Fitting a helical minibinder to an X-Pro dipeptidyl-peptidase domain

A protein surface that mixes charged and nonpolar groups asks two things of a partner: to cover the nonpolar atoms closely, and to compensate any polar group that it takes away from water. The site considered here, on an X-Pro dipeptidyl-peptidase domain protein from Catenulispora, posed this problem across strands and loops bearing prolines, aliphatic side chains, serines, aspartates and arginines. The binder was a 63-residue helical minibinder.

Target sequence: MTNRHGLRHPHYRYFLLSQGRANTYKGDGVLSASPPAAAALDRFDYDPYAAVPTVDDLDQRSVEVREDVLCFTSAPLTEPVRIAGSVGLVVFVSSSIPGGGITGKLVDVAPDDSTRFITDGIARVPRAREVHELSIDLGAVTAVFAVGHRIRLDVSGGSVPKYAEPGELPAVNRVHHGPETPSRLLLPVVAED

Starting binder sequence: MDEEEKKIKKIFNKILYIIFKAFKKEAKEKGMDPDIIDEAYYILYEVYEELLEAFKKRMRRKK

Here is the predicted structure of the unmutated complex.
């Protein structure tokens, strides 16, 4: 049964957590309803000559095998999650260069580990070195994550050609997550009838 | 002059990319602390920006 406003089962918020090895879909990145207890970070590069390609509606594992893609995946759902509206992503990120793109991609993972693209978005890091709280609009969508599926969020430095203005400079990027840097996915969950 | 600035920027960008790749390869092979590697990249970008700005300023003085 649902609790009070905004805490209905399923959850509106998923925090990004790892022990620093969230690279690839086989890494330790998780989405959790519980806020982070400790600080950690994950690193991913941007290489302007080998940027992450846009793969549209193909199985996202084709890019999720890359070390420059961070993957944060939920536990299998015990109830369906229905979303309708704007999906938000707040990431605490730092980069070695200004103006680099940071993408978020929402993915539905079936019990057989196959994936379905849901939506994505991009924001740019305004200054080098500093940790920025970036709000990334992943766009509006209507989707249902079925029981037994998992919700996945991918973070990377671009998606070419969909976000076709990759920077000319290489970058090292960090996603920070912790009590003072609570990177999180914001889902527009609607109640079941 | 603006065309020459564009050519020089492209050269500097390529040099930065070459240094980035070479440094990352060597640092990983030597098992360097990732925080130190990141700091080196931050400094490398700052030096690159300073060099590029110094070049642009001097080219503009010739006008």
């Amino acid at each position: 049964m649902t609790n009070r406003h905004g805490l209905r089962h399923p959850h509106y918020r998923y925090f990004l957590l790892s022990q620093g090895r969230a690279n690839t879909y086989k890494g330790d990145g998780v989405l959790s309803a519980s806020p982070p207890a400790a600080a950690a970070l994950d690193r991913f590069d941007y290489d302007p000559y080998a940027a992450v390609p846009t793969v549209d509606d193909l199985d996202q594992r084709s890019v999720e095998v890359r070390e420059d893609v961070l993957c944060f995946t939920s536990a299998p759902l015990t109830e369906p999650v229905r979303i309708a509206g704007s999906v938000g992503l707040v990431v605490f990120v730092s980069s070695s260069i200004p103006g680099g793109g940071i993408t978020g991609k929402l993915v539905d993972v079936a019990p057989d580990d196959s994936t379905r693209f849901i939506t994505d978005g991009i924001a740019r890091v305004p200054r080098a070195r500093e940790v920025h709280e970036l709000s990334i609009d992943l766009g509006a969508v209507t989707a249902v994550f079925a029981v037994g599926h998992r919700i996945r969020l991918d973070v990377s430095g671009g998606s070419v050609p969909k976000y076709a203005e990759p920077g000319e400079l290489p970058a090292v990027n960090r996603v920070h997550h912790g009590p003072e840097t609570p990177s999180r996915l914001l889902l527009p969950v609607v109640a079941e009838d | 002059m603006d065309e020459e600035e564009k050519k020089i920027k492209k050269i500097f960008n390529k040099i930065l990319y070459i240094i980035f790749k070479a440094f990352k390869k060597e640092a990983k092979e030597k098992g360097m602390d990732p925080d130190i590697i990141d700091e080196a990249y931050y400094i490398l970008y700052e030096v690159y920006e300073e060099l590029l700005e110094a070049f642009k300023k001097r080219m503009r003085r010739k006008k």

All structures and effects on binding described here were computed, with outcomes reflecting a model's assessment of the interface, and none was measured. A script chose the changes, and each variant was built from the running best and compared with it.

In the starting model, the binder's first helix lay along the target's Asp45, Asp47, Pro48 and Tyr49 and reached its Leu169 and Pro170. The second helix offered acidic side chains to the target's Arg43, Arg129 and Arg174, and tyrosines to its Ser96, Ile97, Pro98, Leu169 and Val172.

The first variant carried D2S, in a loop at the binder's amino terminus where Asp2 had no steady contact with the target. It ranked about the same as the starting design. Ser2 was equally uninvolved, so the lost charge probably mattered little, and the change was not kept.

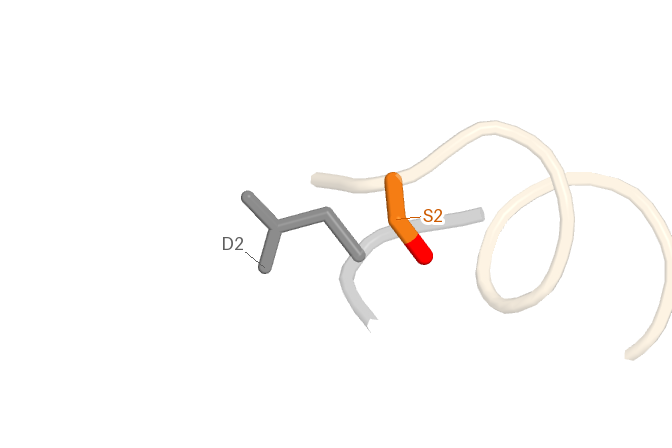
D2S in close-up, with the old side chain gray, the new one orange, and no target residue (otherwise blue) near enough to be drawn. Only one of the repeated predictions is pictured each time, with dashes for its possible hydrogen bonds; only those that persist from model to model count as bonds in the text.

Y17F removed the hydroxyl from a first-helix tyrosine that hydrogen-bonded to the target's Asp47 and rested against Asp47, Pro48, Tyr49 and Pro170. The change was predicted to impair binding and was dropped. The variant could not be placed on the target with confidence, so its contacts were unknown. A plausible inference was that the hydroxyl let the ring sit beside a carboxylate, which phenylalanine would shield from water without supplying a hydrogen bond.

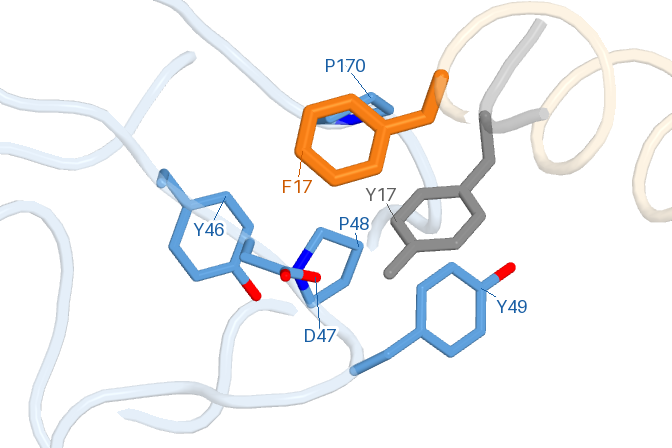
Y17F with the target's Asp47, Pro48, Tyr49 and Pro170.

N13D and F20V were made together in the first helix. Asn13 had hydrogen-bonded to the target's Glu168 and touched Leu169, while Phe20 had lain against Pro170 and Val172. The pair ranked better and became the running best. Asp13 kept only the Leu169 contact and Val20 only the Pro170 contact, but the binder's Leu16 now reached Pro170 too. A smaller residue at position 20 may have let the helix settle differently against the proline, although this variant could not separate the two changes.

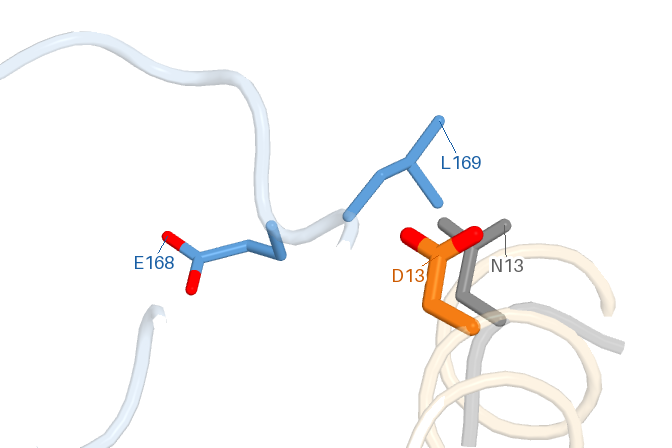
N13D with the target's Glu168 and Leu169.

The next variant combined L16F, at the leucine touching the target's Pro170, with D33S, at a binder loop residue with no lasting target contact. Binding was predicted to improve, and both changes were carried forward. Phe16 spanned the target's Leu169 and Pro170, Ser33 stayed clear of the interface, and a contact between the binder's Lys14 and the target's Tyr49 disappeared. An aromatic face suits the nonpolar rings of prolines, which made Phe16 the likelier contributor, though it was not tested alone here.

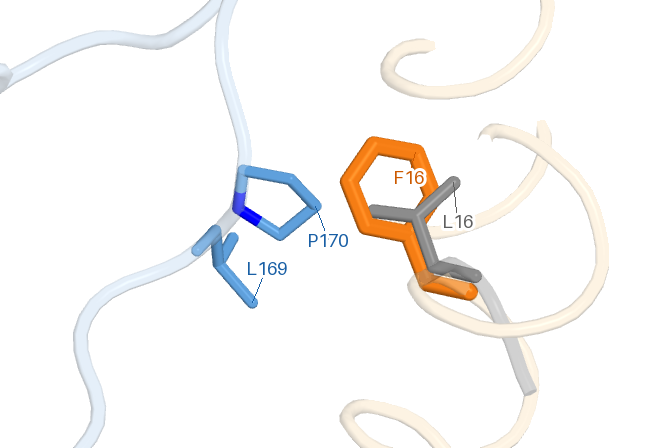
L16F with the target's Leu169 and Pro170.

D38Y replaced a second-helix aspartate that formed salt bridges with the target's Arg43 and Arg174 and touched Val172. This variant ranked better and became the running best. Tyr38 hydrogen-bonded to the backbone of the target's Ser95 and lay against Ser95, Ser96, Val172 and Arg174. The binder's Tyr41 gained contact with Pro170 and its Tyr42 with Ala128, while its Glu46 lost a salt bridge to Arg129. Exposed salt bridges often yield little net energy because water solvates the separated charges well. A ring that covered surface and anchored its hydroxyl was apparently worth more, particularly as the binder's Asp35 still paired with Arg43 and Arg174.

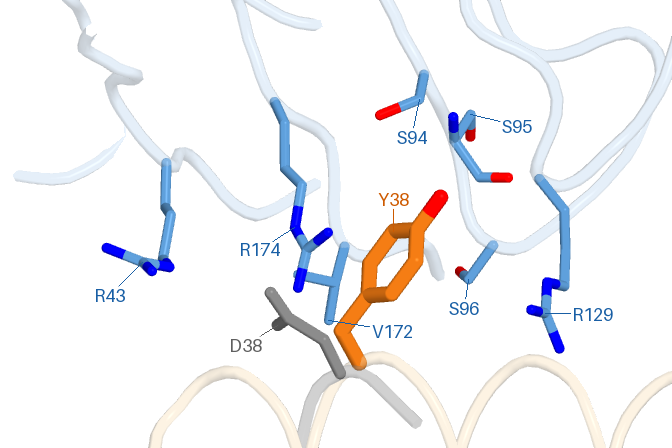
D38Y with the target's Arg43, Ser95, Ser96, Val172 and Arg174.

P34R and Y42F altered the second helix, where Pro34 touched the target's Arg43 and Tyr42 met Ser96, Ala128 and Arg129. Together they were predicted to impair binding, and neither was kept. Arg34 stayed against Arg43 and added a hydrogen bond to its backbone, and Phe42 kept the tyrosine's neighbors, so the contacts did not explain the result. Repulsion between the arginines, loss of a proline suited to starting a helix, or loss of the hydroxyl in polar surroundings could each have contributed.

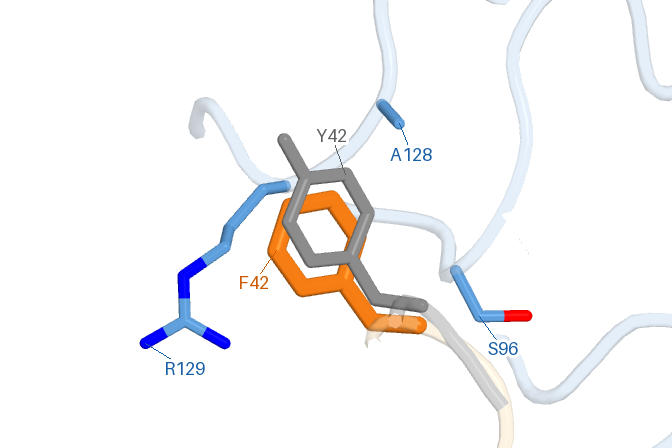
Y42F with the target's Ser96, Ala128 and Arg129.

Y38D was then paired with R61E. Tyr38 had bonded to the target's Ser95 backbone and covered Ser96, Val172 and Arg174, whereas Arg61, near the end of the second helix, had no steady partner on the target. The variant ranked worse and was discarded. Asp38 recovered its salt bridges to Arg43 and Arg174, and the binder's Glu46 its bridge to Arg129, but Tyr41 and Tyr42 of the binder let go of Pro170 and Ala128, respectively. Glu61 made no contact. This mirror image of D38Y pointed to the missing tyrosine as the likely cause.

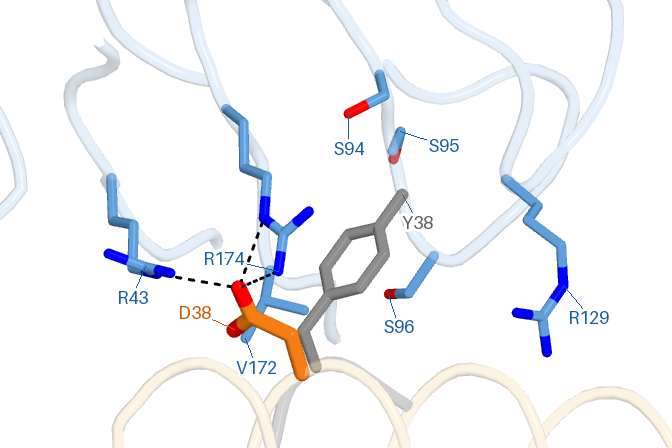
Y38D with the target's Arg43, Ser95, Ser96, Val172 and Arg174.

K24L put leucine in place of a first-helix lysine that formed a salt bridge with the target's Asp45. The prediction was that it impaired binding, so lysine stayed. Leu24 only grazed Asp45, and the binder's Tyr41 lost contact with Pro170. Unlike the exchange at position 38, this one seemed to surrender an ion pair without gaining nonpolar contact in return.

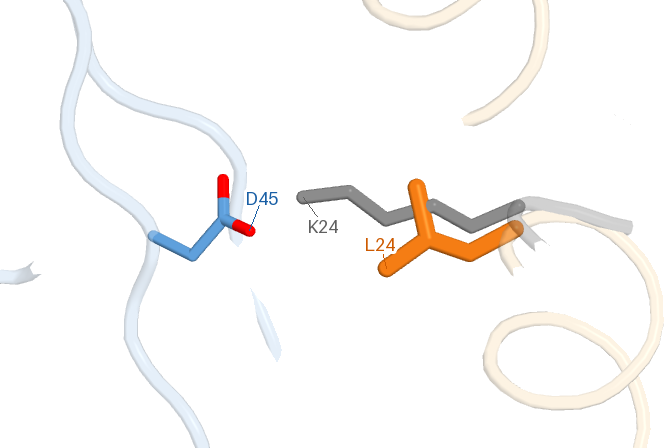
K24L with the target's Asp45.

F16V shortened the binder side chain that spanned the target's Leu169 and Pro170. It ranked far worse and was not adopted. Val16 touched Leu169 but no longer reached Pro170. Leucine and phenylalanine had both reached the proline in better-ranked designs, which suggested that coverage of Pro170 from this position mattered greatly. Valine's lower helix propensity may have added to the cost.

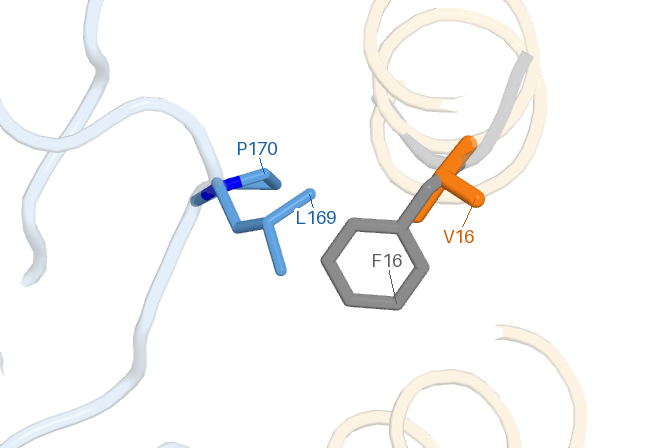
F16V with the target's Leu169 and Pro170.

V20F restored the original residue where Val20 touched the target's Pro170. This change was predicted to impair binding, and valine was retained. Phe20 met Pro170, Ala171 and Val172, and the binder's Tyr38 gained a hydrogen bond to Ser94. However, the binder's Tyr41 lost its contacts with Pro170 and Ala171, and its Tyr42 that with Ser96. The large ring probably competed with Tyr41 for the same surface, so a residue with more contacts of its own fitted the whole interface less well.

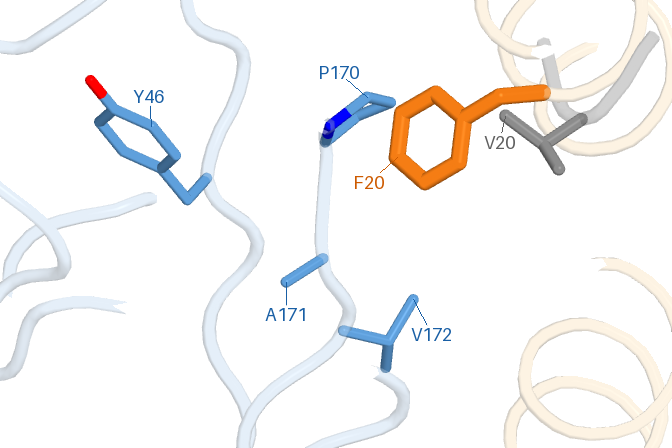
V20F with the target's Pro170, Ala171 and Val172.

I8V trimmed a first-helix isoleucine that had no persistent contact with the target. The ranking was essentially unchanged, and the running best stood. Val8 also lay outside the interface, where losing a methyl group evidently mattered little.

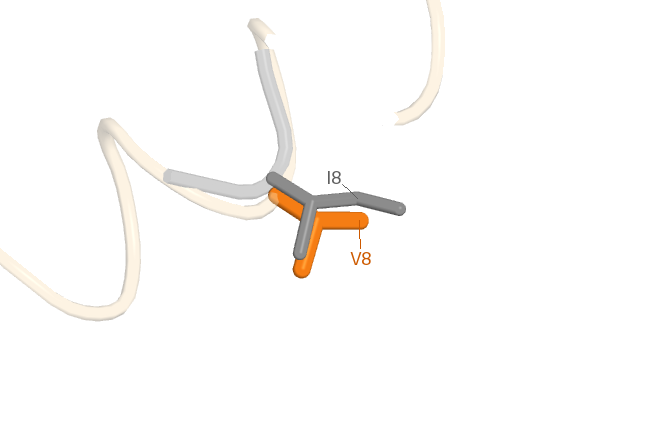
I8V, with no target residue close enough to appear.

K30L and P34E changed a first-helix lysine with no steady target contact and the proline beside the target's Arg43. Predicted binding stayed about level, and neither change was kept. Leu30 remained uninvolved, and Glu34 touched Arg43 without forming a salt bridge, so opposite charges in proximity brought no evident reward. The binder's Tyr41 again lost Pro170, suggesting that this contact alone was not decisive.

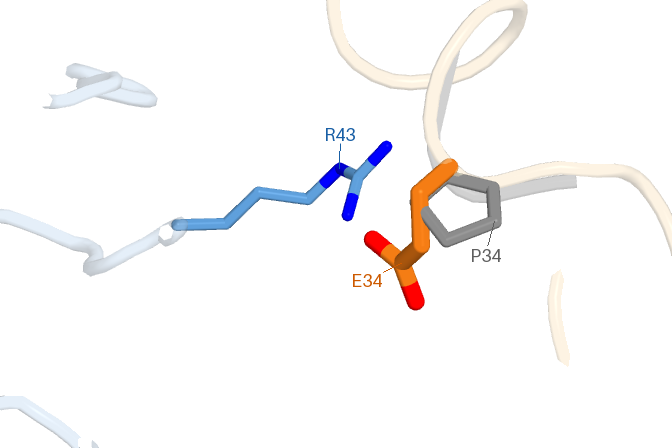
P34E with the target's Arg43.

D13V and Y41T affected both helices. Asp13 had touched the target's Leu169, and Tyr41 had covered Pro170, Ala171 and Val172. The combination ranked worse and was set aside. Val13 contacted Glu168 and Leu169, while Thr41 met only Ser96 and Val172. Threonine was probably too short to replace the ring, but a nonpolar valine beside the target's glutamate may also have been costly.

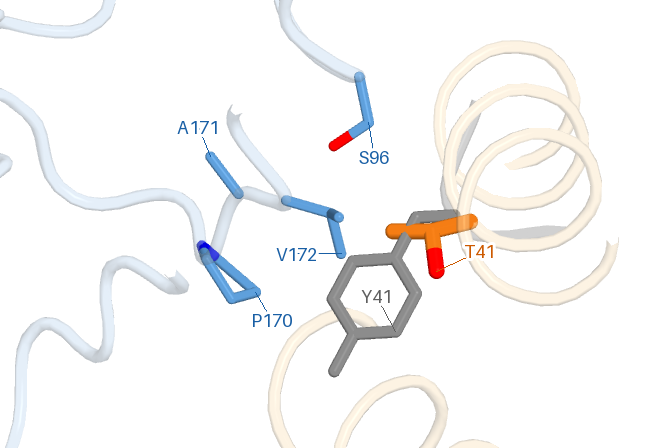
Y41T with the target's Ser96, Pro170, Ala171 and Val172.

D35G and Y41W came together in the second helix, replacing the aspartate that bridged the target's Arg43 and Arg174 and the tyrosine over Pro170, Ala171 and Val172. They were predicted to impair binding severely and were not kept. Gly35 scarcely reached Arg174. Trp41 preserved the tyrosine's contacts, added Ser96 and hydrogen-bonded to the Pro170 backbone. The binder's Tyr38 gained a hydrogen bond to Ser94, and its Tyr42 lost contact with Ser96. Losing the salt bridges while placing a flexible glycine in a helix seemed the likelier cause, although crowding by tryptophan could not be excluded.

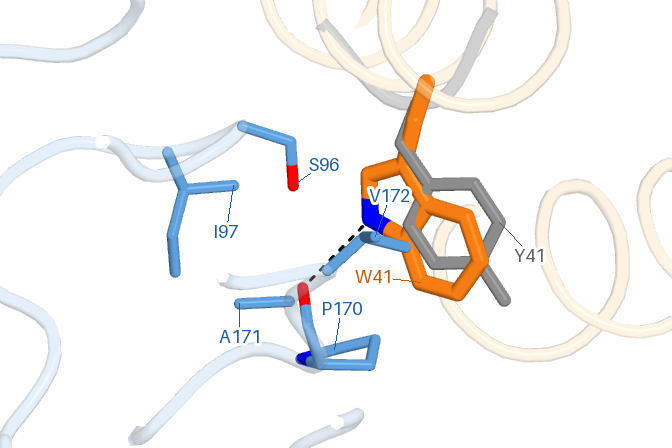
Y41W with the target's Ser96, Pro170, Ala171 and Val172.

D2S was tried again, now in the running best, where Asp2 still had no steady target contact. It made no appreciable difference to the ranking and was left out. As before, Ser2 stayed away from the interface.

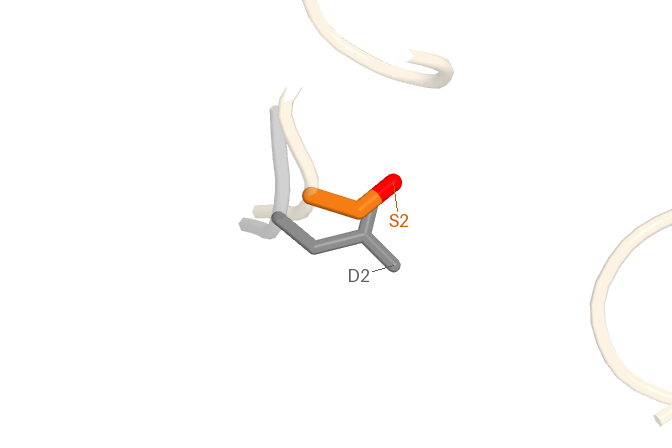
D2S, with no target residue within drawing distance.

K21R and Y38Q replaced the first-helix lysine paired with the target's Asp47 and the tyrosine anchored to its Ser95 backbone. The variant ranked far worse, leaving the running best in place. Arg21 kept the positive charge but made no steady contact. Gln38 hydrogen-bonded to the Val172 backbone and touched Val172 and Arg174, but reached neither Ser95 nor Ser96. The binder's Tyr41 exchanged Pro170 and Ala171 for Ser96, and its Glu46 regained Arg129. The lost salt bridge and the lost ring plausibly both contributed, in unknown shares.

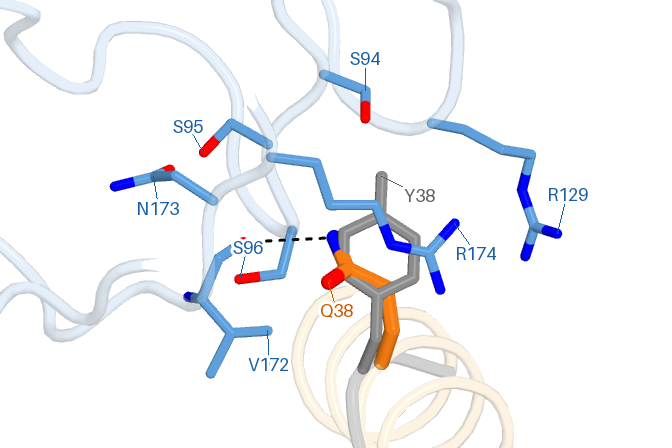
Y38Q with the target's Ser95, Ser96, Val172 and Arg174.

The best design overall was the one reached with D38Y, carrying N13D, L16F, F20V, D33S and D38Y. It ranked far better than the start, and its interface was predicted with confidence.

Final binder sequence: MDEEEKKIKKIFDKIFYIIVKAFKKEAKEKGMSPDIIYEAYYILYEVYEELLEAFKKRMRRKK

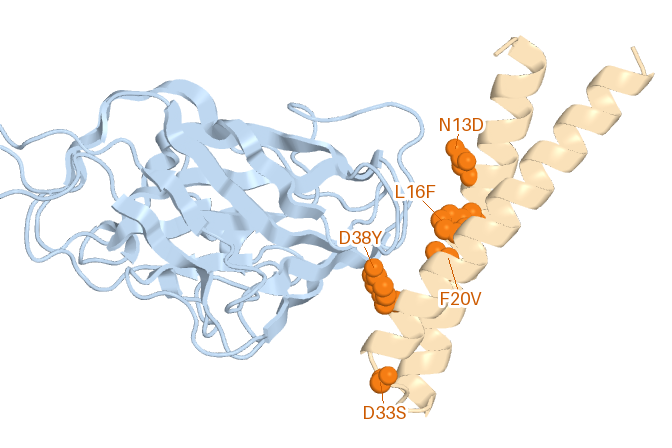
The whole final complex, with the target pale blue, the binder pale orange, and side chains that differ from the start as orange spheres.

For this target, the predictions favored close coverage of the stretch from Leu169 to Val172, by a large nonpolar residue at binder position 16, a small one at 20 and a tyrosine at 41. They favored tyrosine at binder position 17, bonded to the target's Asp47, and at 38, reaching its Ser95 backbone. Around these, they favored keeping the binder's Lys24 opposite Asp45 and, on the weaker evidence of paired changes, Lys21 opposite Asp47 and Asp35 against Arg43 and Arg174. The binder's Glu39, Tyr42, Tyr45 and Tyr48 completed the interface but were never varied alone, and changes at binder positions 2 and 8 appeared neutral. The predictions argued against shortening residue 16, enlarging residue 20, removing the hydroxyl at 17, making residue 24 nonpolar, or giving up the ring at 38 for a smaller polar side chain.